A nanobody against a Chloroflexota DinB-like protein

Target sequence: MLGSLVTEPLRYTDDDVMRLKDGAATVNALVRRTTRERLAERRFDEWSALEIIAHVVDLAEVTRMRVERSLAEDTPTIESVPSGTLAEERDPLRLAKRLQWAHARLVELLMEPGATERGARHTQWGDITAGHMAAYHARHADGHIGELSRAFPPA

Starting nanobody sequence: QVQLVESGGGLVQAGGSLRLSCAASGRTSSISVMGWFRQAPGKEREFVAAIDLTVGATYYADSVKGRFTISRDNAKNTVYLQMNSLKPEDTAVYYCAAIRRYVDTESLSNFAYWGQGTQVTVSS

A model of the two together, with the target as the first chain:
């Protein structure tokens, strides 16, 4: 049995726009000031900072693609995707660039009038909107990036 | 690892209310979603409600929406299920469950940690 959407669906706000932009900038700065060796150390319950960044990038790209689909199609069906699987090679600078691109694209897509209300049907969670998906990702990513910032503070 | 311990189950008359608690312990920073499932005798376990521990988004099965409310107290690593307007068909063992961090939260099959369960019995 599939569950319903949240009792009060998330609304995509100006704070979420800032989370997306600031989050990408934070990751970019972090990877540029931290050696790849230090990023690869497993400091987070068997996970490294690099793996956390890769996870956030994967979700950003999935969210971007889902939002694009909901804008292009009438209530497309989306399915859960496997997560937690990490590729062996992780280039920190490429990850930061992918994150920046995905977040910038999300902000751009959702500037279109009516974009945040575009629907999708998630096979597990039912009816959701592009605004909900973007807000969820922005806040979820902000949680991870905050954890990284605390572990790797600016000098 | 994470341990989940439910409490608050019991016997209640139809129309009544009950509040379940689930306390998480151990490596609680390693979980991202907590929720409730239930299983009545002879039936398959079914999803009831879940809450994302970072974002705060909540999800409900259609059969309980409007009657049950899930909430969290992150400082205590505890989630609650407030059950109002209880019906005999809500009678079941209620299980707390959790999804690990860095796992897709969009699949009910990704609930990996489970409590022992607490009995809820709703009498006519």
């Amino acid at each position: 049995m599939l569950g319903s959407l949240v009792t009060e669906p998330l609304r995509y706000t100006d704070d979420d726009v800032m989370r997306l932009k600031d989050g990408a900038a934070t990751v970019n700065a972090l990877v540029r000031r931290t050696t790849r060796e230090r990023l690869a150390e497993r400091r987070f319950d068997e996970w490294s900072a690099l793996e956390i960044i890769a996870h956030v990038v994967d979700l950003a790209e999935v969210t971007r693609m889902r939002v694009e689909r909901s804008l292009a199609e009438d209530t497309p069906t989306i399915e859960s995707v496997p997560s937690g699987t990490l590729a062996e090679e992780r280039d920190p600078l490429r990850l930061a660039k992918r994150l920046q691109w995905a977040h910038a694209r999300l902000v751009e897509l959702l500037m279109e009038p009516g974009a945040t209300e575009r629907g999708a049907r998630h096979t597990q969670w039912g009816d959701i909107t592009a605004g909900h998906m973007a807000a969820y990702h922005a806040r979820h990513a902000d949680g991870h990036i905050g954890e990284l910032s605390r572990a790797f503070p600016p000098a | 690892q994470v341990q989940l311990v439910e409490s608050g189950g019991g016997l209640v008359q139809a129309g009544g209310s009950l509040r379940l608690s689930c306390a998480a312990s151990g490596r609680t920073s390693s979980i991202s979603v907590m929720g409730w499932f239930r299983q009545a005798p002879g039936k398959e376990r079914e999803f009831v409600a879940a809450i994302d521990l970072t974002v705060g988004a909540t999800y409900y099965a259609d059969s309980v929406k409007g009657r049950f409310t899930i909430s969290r107290d992150n400082a205590k690593n505890t989630v609650y299920l407030q059950m109002n307007s209880l019906k005999p068909e809500d009678t079941a063992v209620y299980y707390c469950a959790a999804i690990r961090r860095y796992v897709d939260t969009e699949s009910l099959s990704n609930f990996a940690y489970w409590g022992q369960g607490t009995q809820v019995t709703v009498s006519s």

The target was a DinB-like domain-containing protein from unclassified Chloroflexota, possibly just one domain of it. Residues are numbered sequentially along each chain, not by an antibody scheme. Every structure, gain and loss described here was computed rather than measured.

The site combined helical residues, including the target's His55, Arg66, Tyr136, His144 and Glu147, with loops bearing Val6, Trp47, Val81 and Trp125. The nanobody's CDR2 lay mainly against target Tyr136, while CDR3 stretched across the site. The starting design was the first running best.

1. Our calculations indicated that swapping Ser29 to Ile, Asp52 to Trp and Thr105 to Gly strongly disfavored complex formation. Ser29 in CDR1 had hydrogen-bonded to target Asp45, and the other two to target Tyr136. All three swaps removed small polar side chains, but no reliable pose emerged to show which mattered.

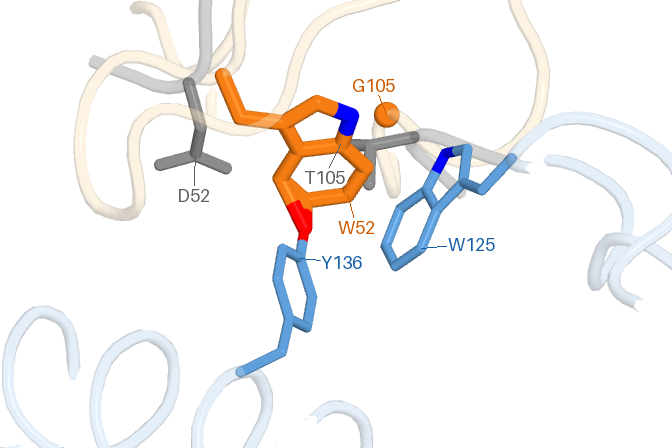
Asp52 to Trp and Thr105 to Gly near target Trp125 and Tyr136, with old side chains gray, new ones orange and target residues blue. Dashes in these pictures mark polar contacts in a single prediction; the text counts only contacts that most of the models share.

2. Engineered into the running best, Tyr102 to Thr, Glu106 to Leu and Leu108 to Ile, all in CDR3, greatly loosened predicted binding. Tyr102 had nestled against the target's Trp47, Ile52, His55 and His144, Glu106 had formed a salt bridge with its Arg66, and Leu108 had rested on its Gln124 and Trp125. The variant could not be placed confidently, perhaps because it lacked both the ring and the charge.

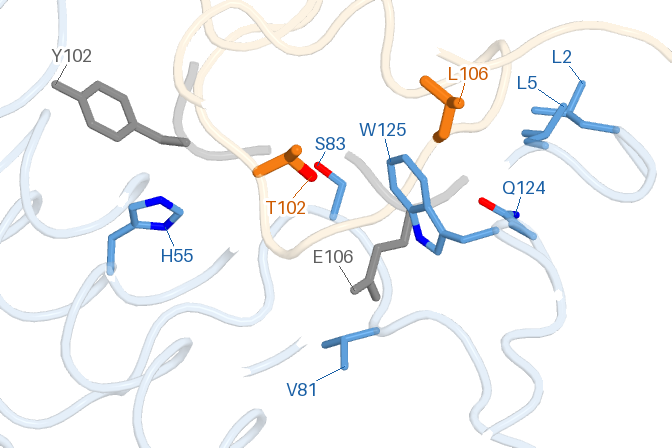
Glu106 to Leu and Tyr102 to Thr, with target residues including His55, Val81 and Trp125.

3. Within the binder, Thr58 to Arg and Leu108 to Gly decreased predicted affinity. Thr58 in CDR2 had only grazed the target, whereas arginine gained a salt bridge and a backbone hydrogen bond with target Glu8. Glycine, however, gave up leucine's packing against target Gln124 and Trp125, and binder Arg101 lost its hydrogen bond to target His144. These losses apparently outweighed the new ion pair.

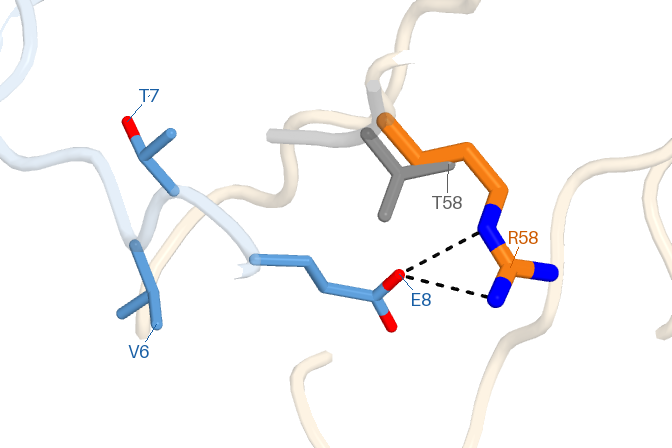
Thr58 to Arg beside target Val6, Thr7 and Glu8.

4. With Thr54 to Lys, Tyr102 to Asp and Leu108 to Met, the binder was predicted to rank far below the running best. Lys54 in CDR2 leaned on target Gly143, and Met108 lay against target Leu5 and Trp125. Asp102 hydrogen-bonded to the target's Gly84 and His144 but no longer reached its Ile52. A small carboxylate was probably a poor substitute for a ring in this partly hydrophobic pocket.

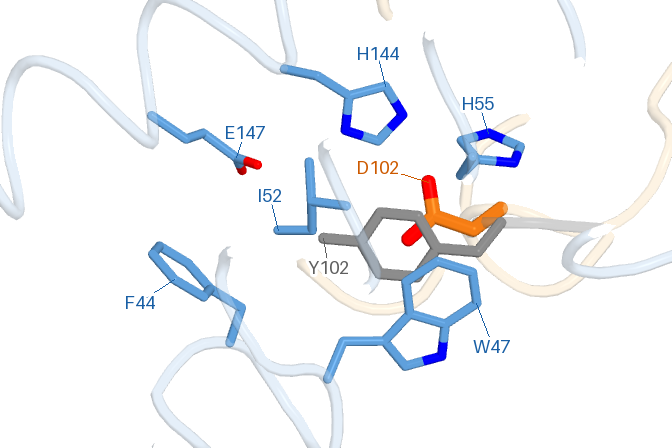
Tyr102 to Asp among target residues including Trp47, Ile52, His55 and His144.

5. The next swaps were Thr58 to Gln, Arg101 to Glu and Ser107 to Ala, and the predicted hold was much looser. No dependable pose was found. Thr58 and Ser107 had made only glancing contact, but Arg101 had hydrogen-bonded to target His144 and paired with target Glu147. Putting an acid opposite that acid was the likeliest cause.

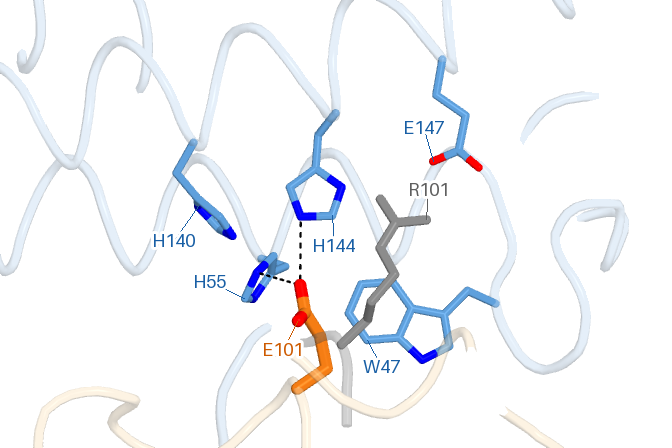
Arg101 to Glu near target His140, His144 and Glu147.

6. According to the prediction, the variant with Asp52 to Trp, Asp104 to Tyr and Leu108 to Trp bound far worse than the running best. Trp52 kept a hydrogen bond to target Tyr136 and reached target Trp125. Tyr104 lay against the target's His55, Leu59 and Val81, but the backbone bond to its Ser83 vanished. Trp108 retained target Gln124 without Trp125, and binder Ala57 came away from target Tyr136. These contacts did not readily explain so large a drop.

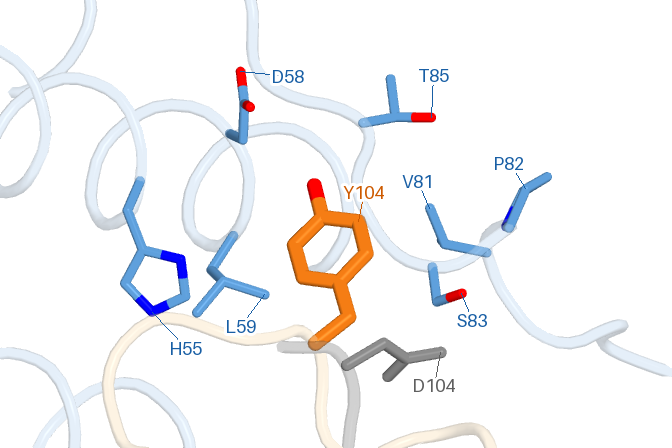
Asp104 to Tyr with target residues including His55, Leu59, Val81 and Ser83.

7. Our calculations indicated that Val55 to Ile with Arg101 to Ser strongly disfavored the complex. Val55 in CDR2 had sat against the target's Tyr136, Arg139 and His140. The new arrangement was too uncertain to interpret, but isoleucine was a modest change, so suspicion fell on serine, which could not form the salt bridge to target Glu147.

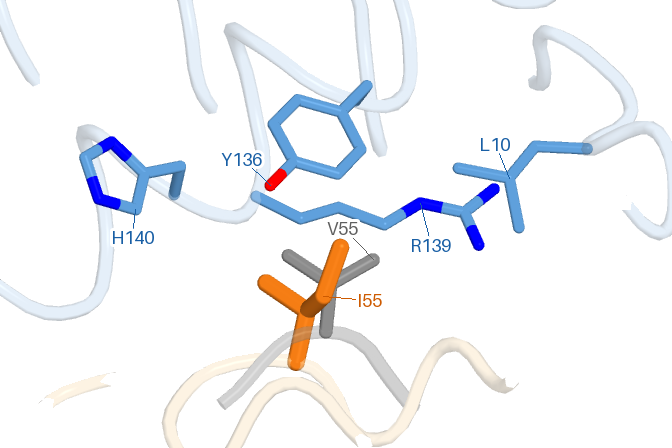
Val55 to Ile beside target Tyr136, Arg139 and His140.

8. Introduced together, Thr105 to Gly and Ser107 to Gly tightened predicted binding. Position 105 lost its hydrogen bond to target Tyr136, and both glycines merely brushed the target. Elsewhere, binder Arg101 traded a hydrogen bond to target His144 for one to the Gly143 backbone, and binder Tyr102 left target His55 for Phe44 and Asp45. Glycine's flexibility may have let CDR3 settle differently. Both swaps were carried forward, suggesting that Thr105 to Gly alone had not sunk variant 1.

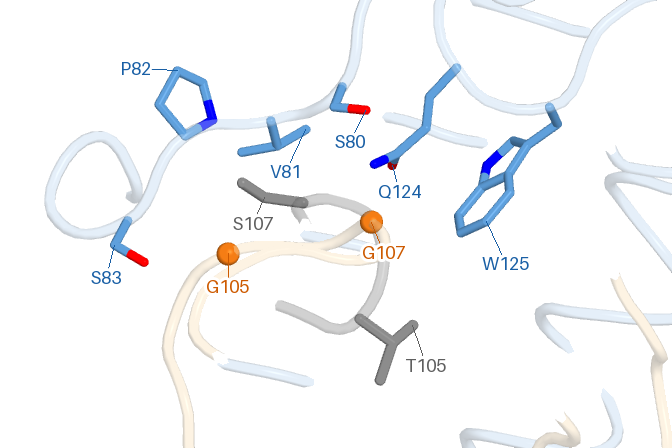
Thr105 to Gly and Ser107 to Gly near target Ser80 to Ser83, Gln124 and Trp125, with the old binder overlaid on the new pose.

9. In this two-glycine binder, Asp52 to Glu, Arg101 to Leu and Ser109 to Leu sharply decreased predicted affinity, leaving no trustworthy pose. Asp52 had hydrogen-bonded to target Tyr136, while Ser109 had made no lasting contact. Leucine at 101 could supply neither the charge for target Glu147 nor a side-chain hydrogen bond to target Gly143, which probably contributed.

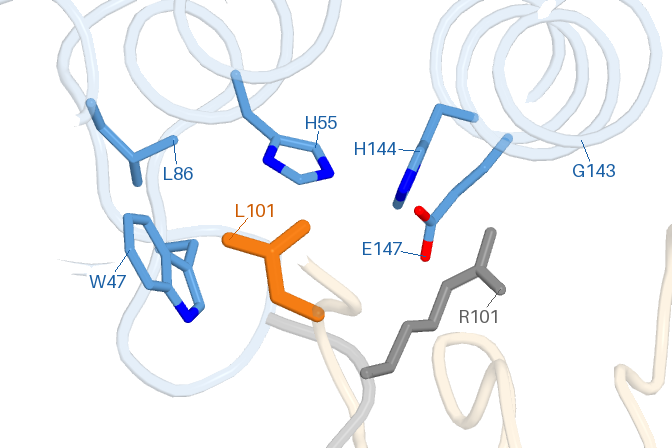
Arg101 to Leu near target Gly143, His144 and Glu147.

10. With Arg27 to Asn, Glu106 to Ile and Leu108 to Met, the binder fell far below the running best in the prediction. Asn27 in CDR1 replaced a salt bridge to target Asp45 with a hydrogen bond. The pose shifted: Ile106 abandoned the target's Arg66 and Val81 for its Leu5 and Trp125, roughly where Leu108 had been, and Met108 lost steady contact. Binder Arg101 also parted from target Glu147. Glu106 may have been holding the loop in register.

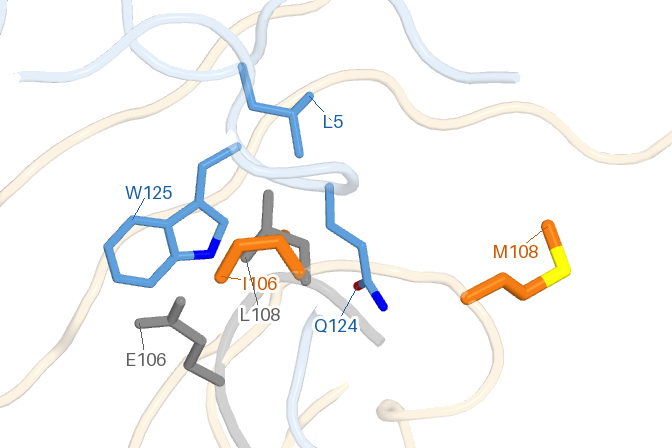
Glu106 to Ile and Leu108 to Met near target Leu5, Gln124 and Trp125, with the old binder overlaid on the new pose.

11. Swapping Leu53 to Trp and Gly107 to Pro made the computed hold much looser. Neither new residue engaged the target consistently, yet binder Arg101 lost target Gly143, and binder Tyr102 lost target Phe44 and Asp45. These contacts had arrived with the glycines, so rigid proline may have undone that loop arrangement.

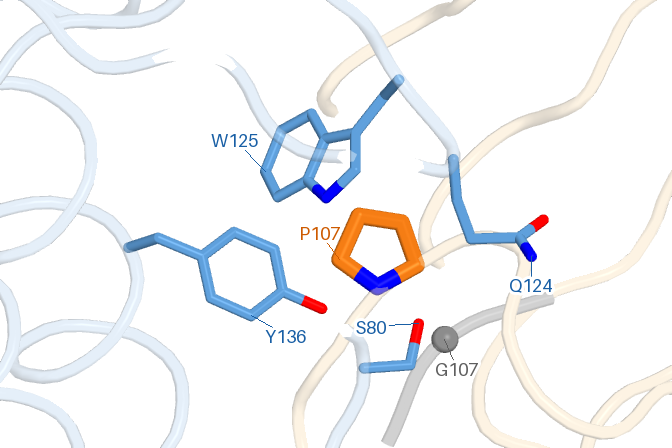
Gly107 to Pro near target Ser80, Gln124, Trp125 and Tyr136.

12. According to the prediction, the variant with Ala57 to Ile, Tyr59 to Ile and Leu108 to Gln bound far worse. Ile57 reached the target's Leu10, His132 and Tyr136, where alanine had made little contact. However, Ile59 kept only target Trp125, losing Leu5 and Val6, and Gln108 scarcely met the target. Binder framework residues Phe47, Tyr60 and Lys65 also released target Ser4 and Leu5, suggesting that this N-terminal segment needed the tyrosine, the leucine or both.

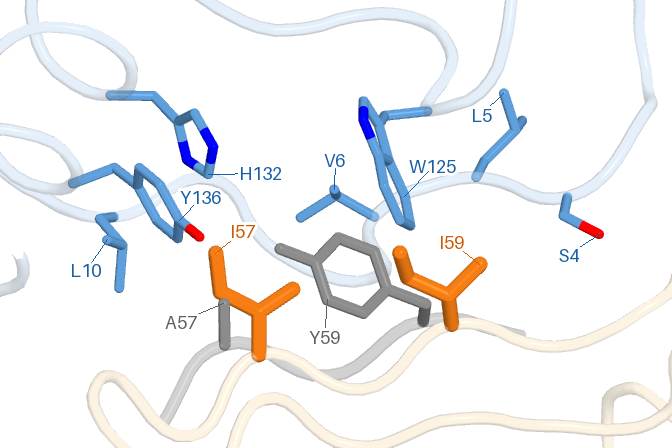
Tyr59 to Ile and Ala57 to Ile with target residues including Leu5, Val6, Leu10, Trp125 and Tyr136.

13. Our calculations indicated that Arg27 to Leu with Arg101 to Pro strongly disfavored complex formation. Pro101 still touched target His144 and made a backbone hydrogen bond to target His55, while Leu27 had no stable partner. The salt bridges to target Asp45 and Glu147 both disappeared, plausibly explaining the decline.

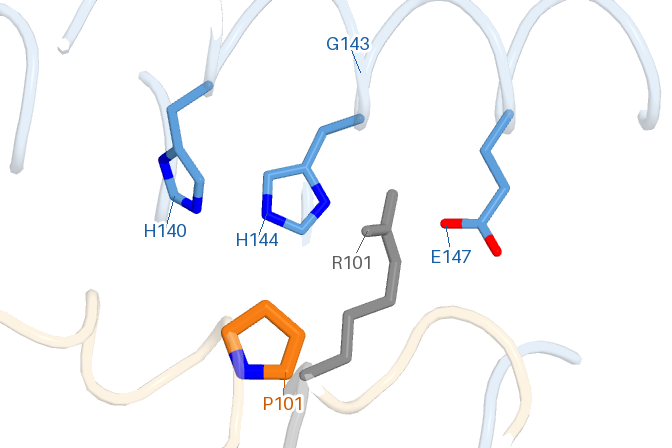
Arg101 to Pro near target His140, Gly143, His144 and Glu147.

14. Engineered into the running best, Thr54 to Asn, Ala57 to Leu and Val103 to Leu tightened predicted binding. Asn54 turned a marginal contact into a hydrogen bond with the backbone of target Arg139. Leu57 spread across the target's Val6, Leu10, Trp125, His132 and Tyr136. Position 103, previously making a backbone bond to target His55, now nestled against the target's Trp47, Ile52 and His55 and bonded to its Gly84 backbone. Filling these hydrophobic patches probably outweighed losses such as binder Asp52's hydrogen bond to target Tyr136, though no swap was tested alone. All three were kept.

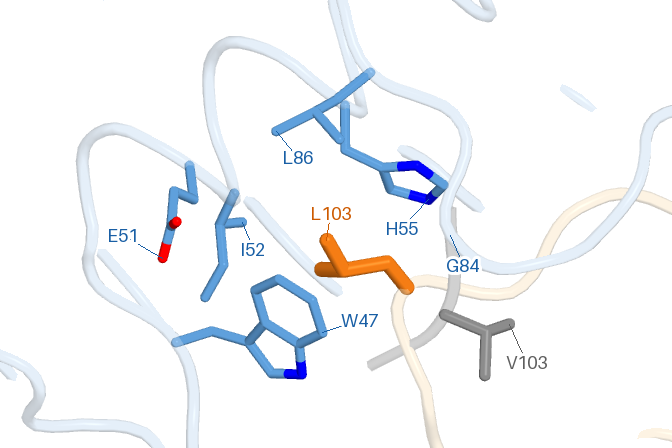
Val103 to Leu among target residues including Trp47, Ile52, His55 and Gly84.

15. Within that binder, Tyr59 to Asp, Arg101 to Pro and Ser109 to Ile greatly decreased predicted affinity, and the pose became uncertain. Ser109 had only skimmed target Ser83, but Tyr59 had covered the target's Leu5, Val6 and Trp125, and Arg101 had paired with its Glu147. Losing either the ring or the charge could have been costly.

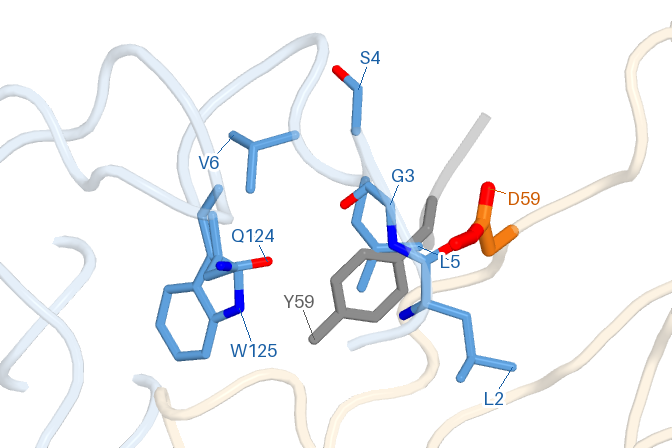
Tyr59 to Asp with target residues including Leu5, Val6 and Trp125.

The best design overall was variant 14, carrying Thr54 to Asn, Ala57 to Leu, Val103 to Leu, Thr105 to Gly and Ser107 to Gly. It was predicted to bind far better than the start, with a confidently modelled interface.

Final sequence: QVQLVESGGGLVQAGGSLRLSCAASGRTSSISVMGWFRQAPGKEREFVAAIDLNVGLTYYADSVKGRFTISRDNAKNTVYLQMNSLKPEDTAVYYCAAIRRYLDGEGLSNFAYWGQGTQVTVSS

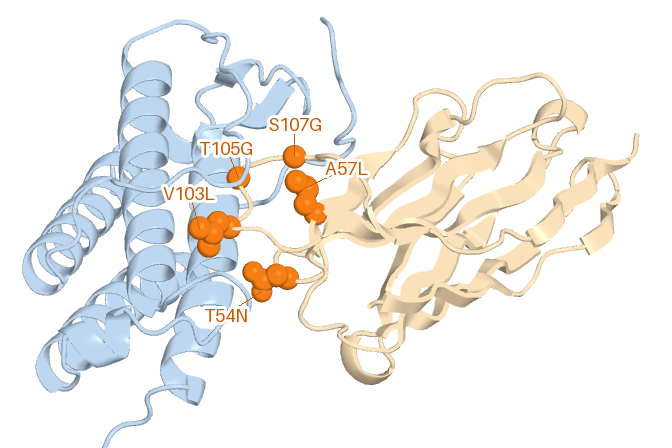
The final complex, with the target pale blue, the binder pale orange and side chains differing from the start as orange spheres.

The predictions favored a binder that matched the target's charges: Arg101 opposite target Glu147 and Glu106 opposite target Arg66, supported by Arg27 and Arg100 at target Asp45 and Glu46. They favored hydrophobic side chains in two patches, with binder Leu57 and Tyr59 around target Val6 and Trp125, and binder Tyr102 and Leu103 around target Trp47. Binder Val55 and Leu108 added packing, Asn54 a hydrogen bond, and the glycines at 105 and 107 probably loop freedom.

Changes to avoid appeared to be removing the charge at binder position 27, 101 or 106, losing the ring at 59 or 102, replacing Leu108, enlarging 52 or placing proline at 107. Since swaps always came in groups, each of these preferences remained an inference.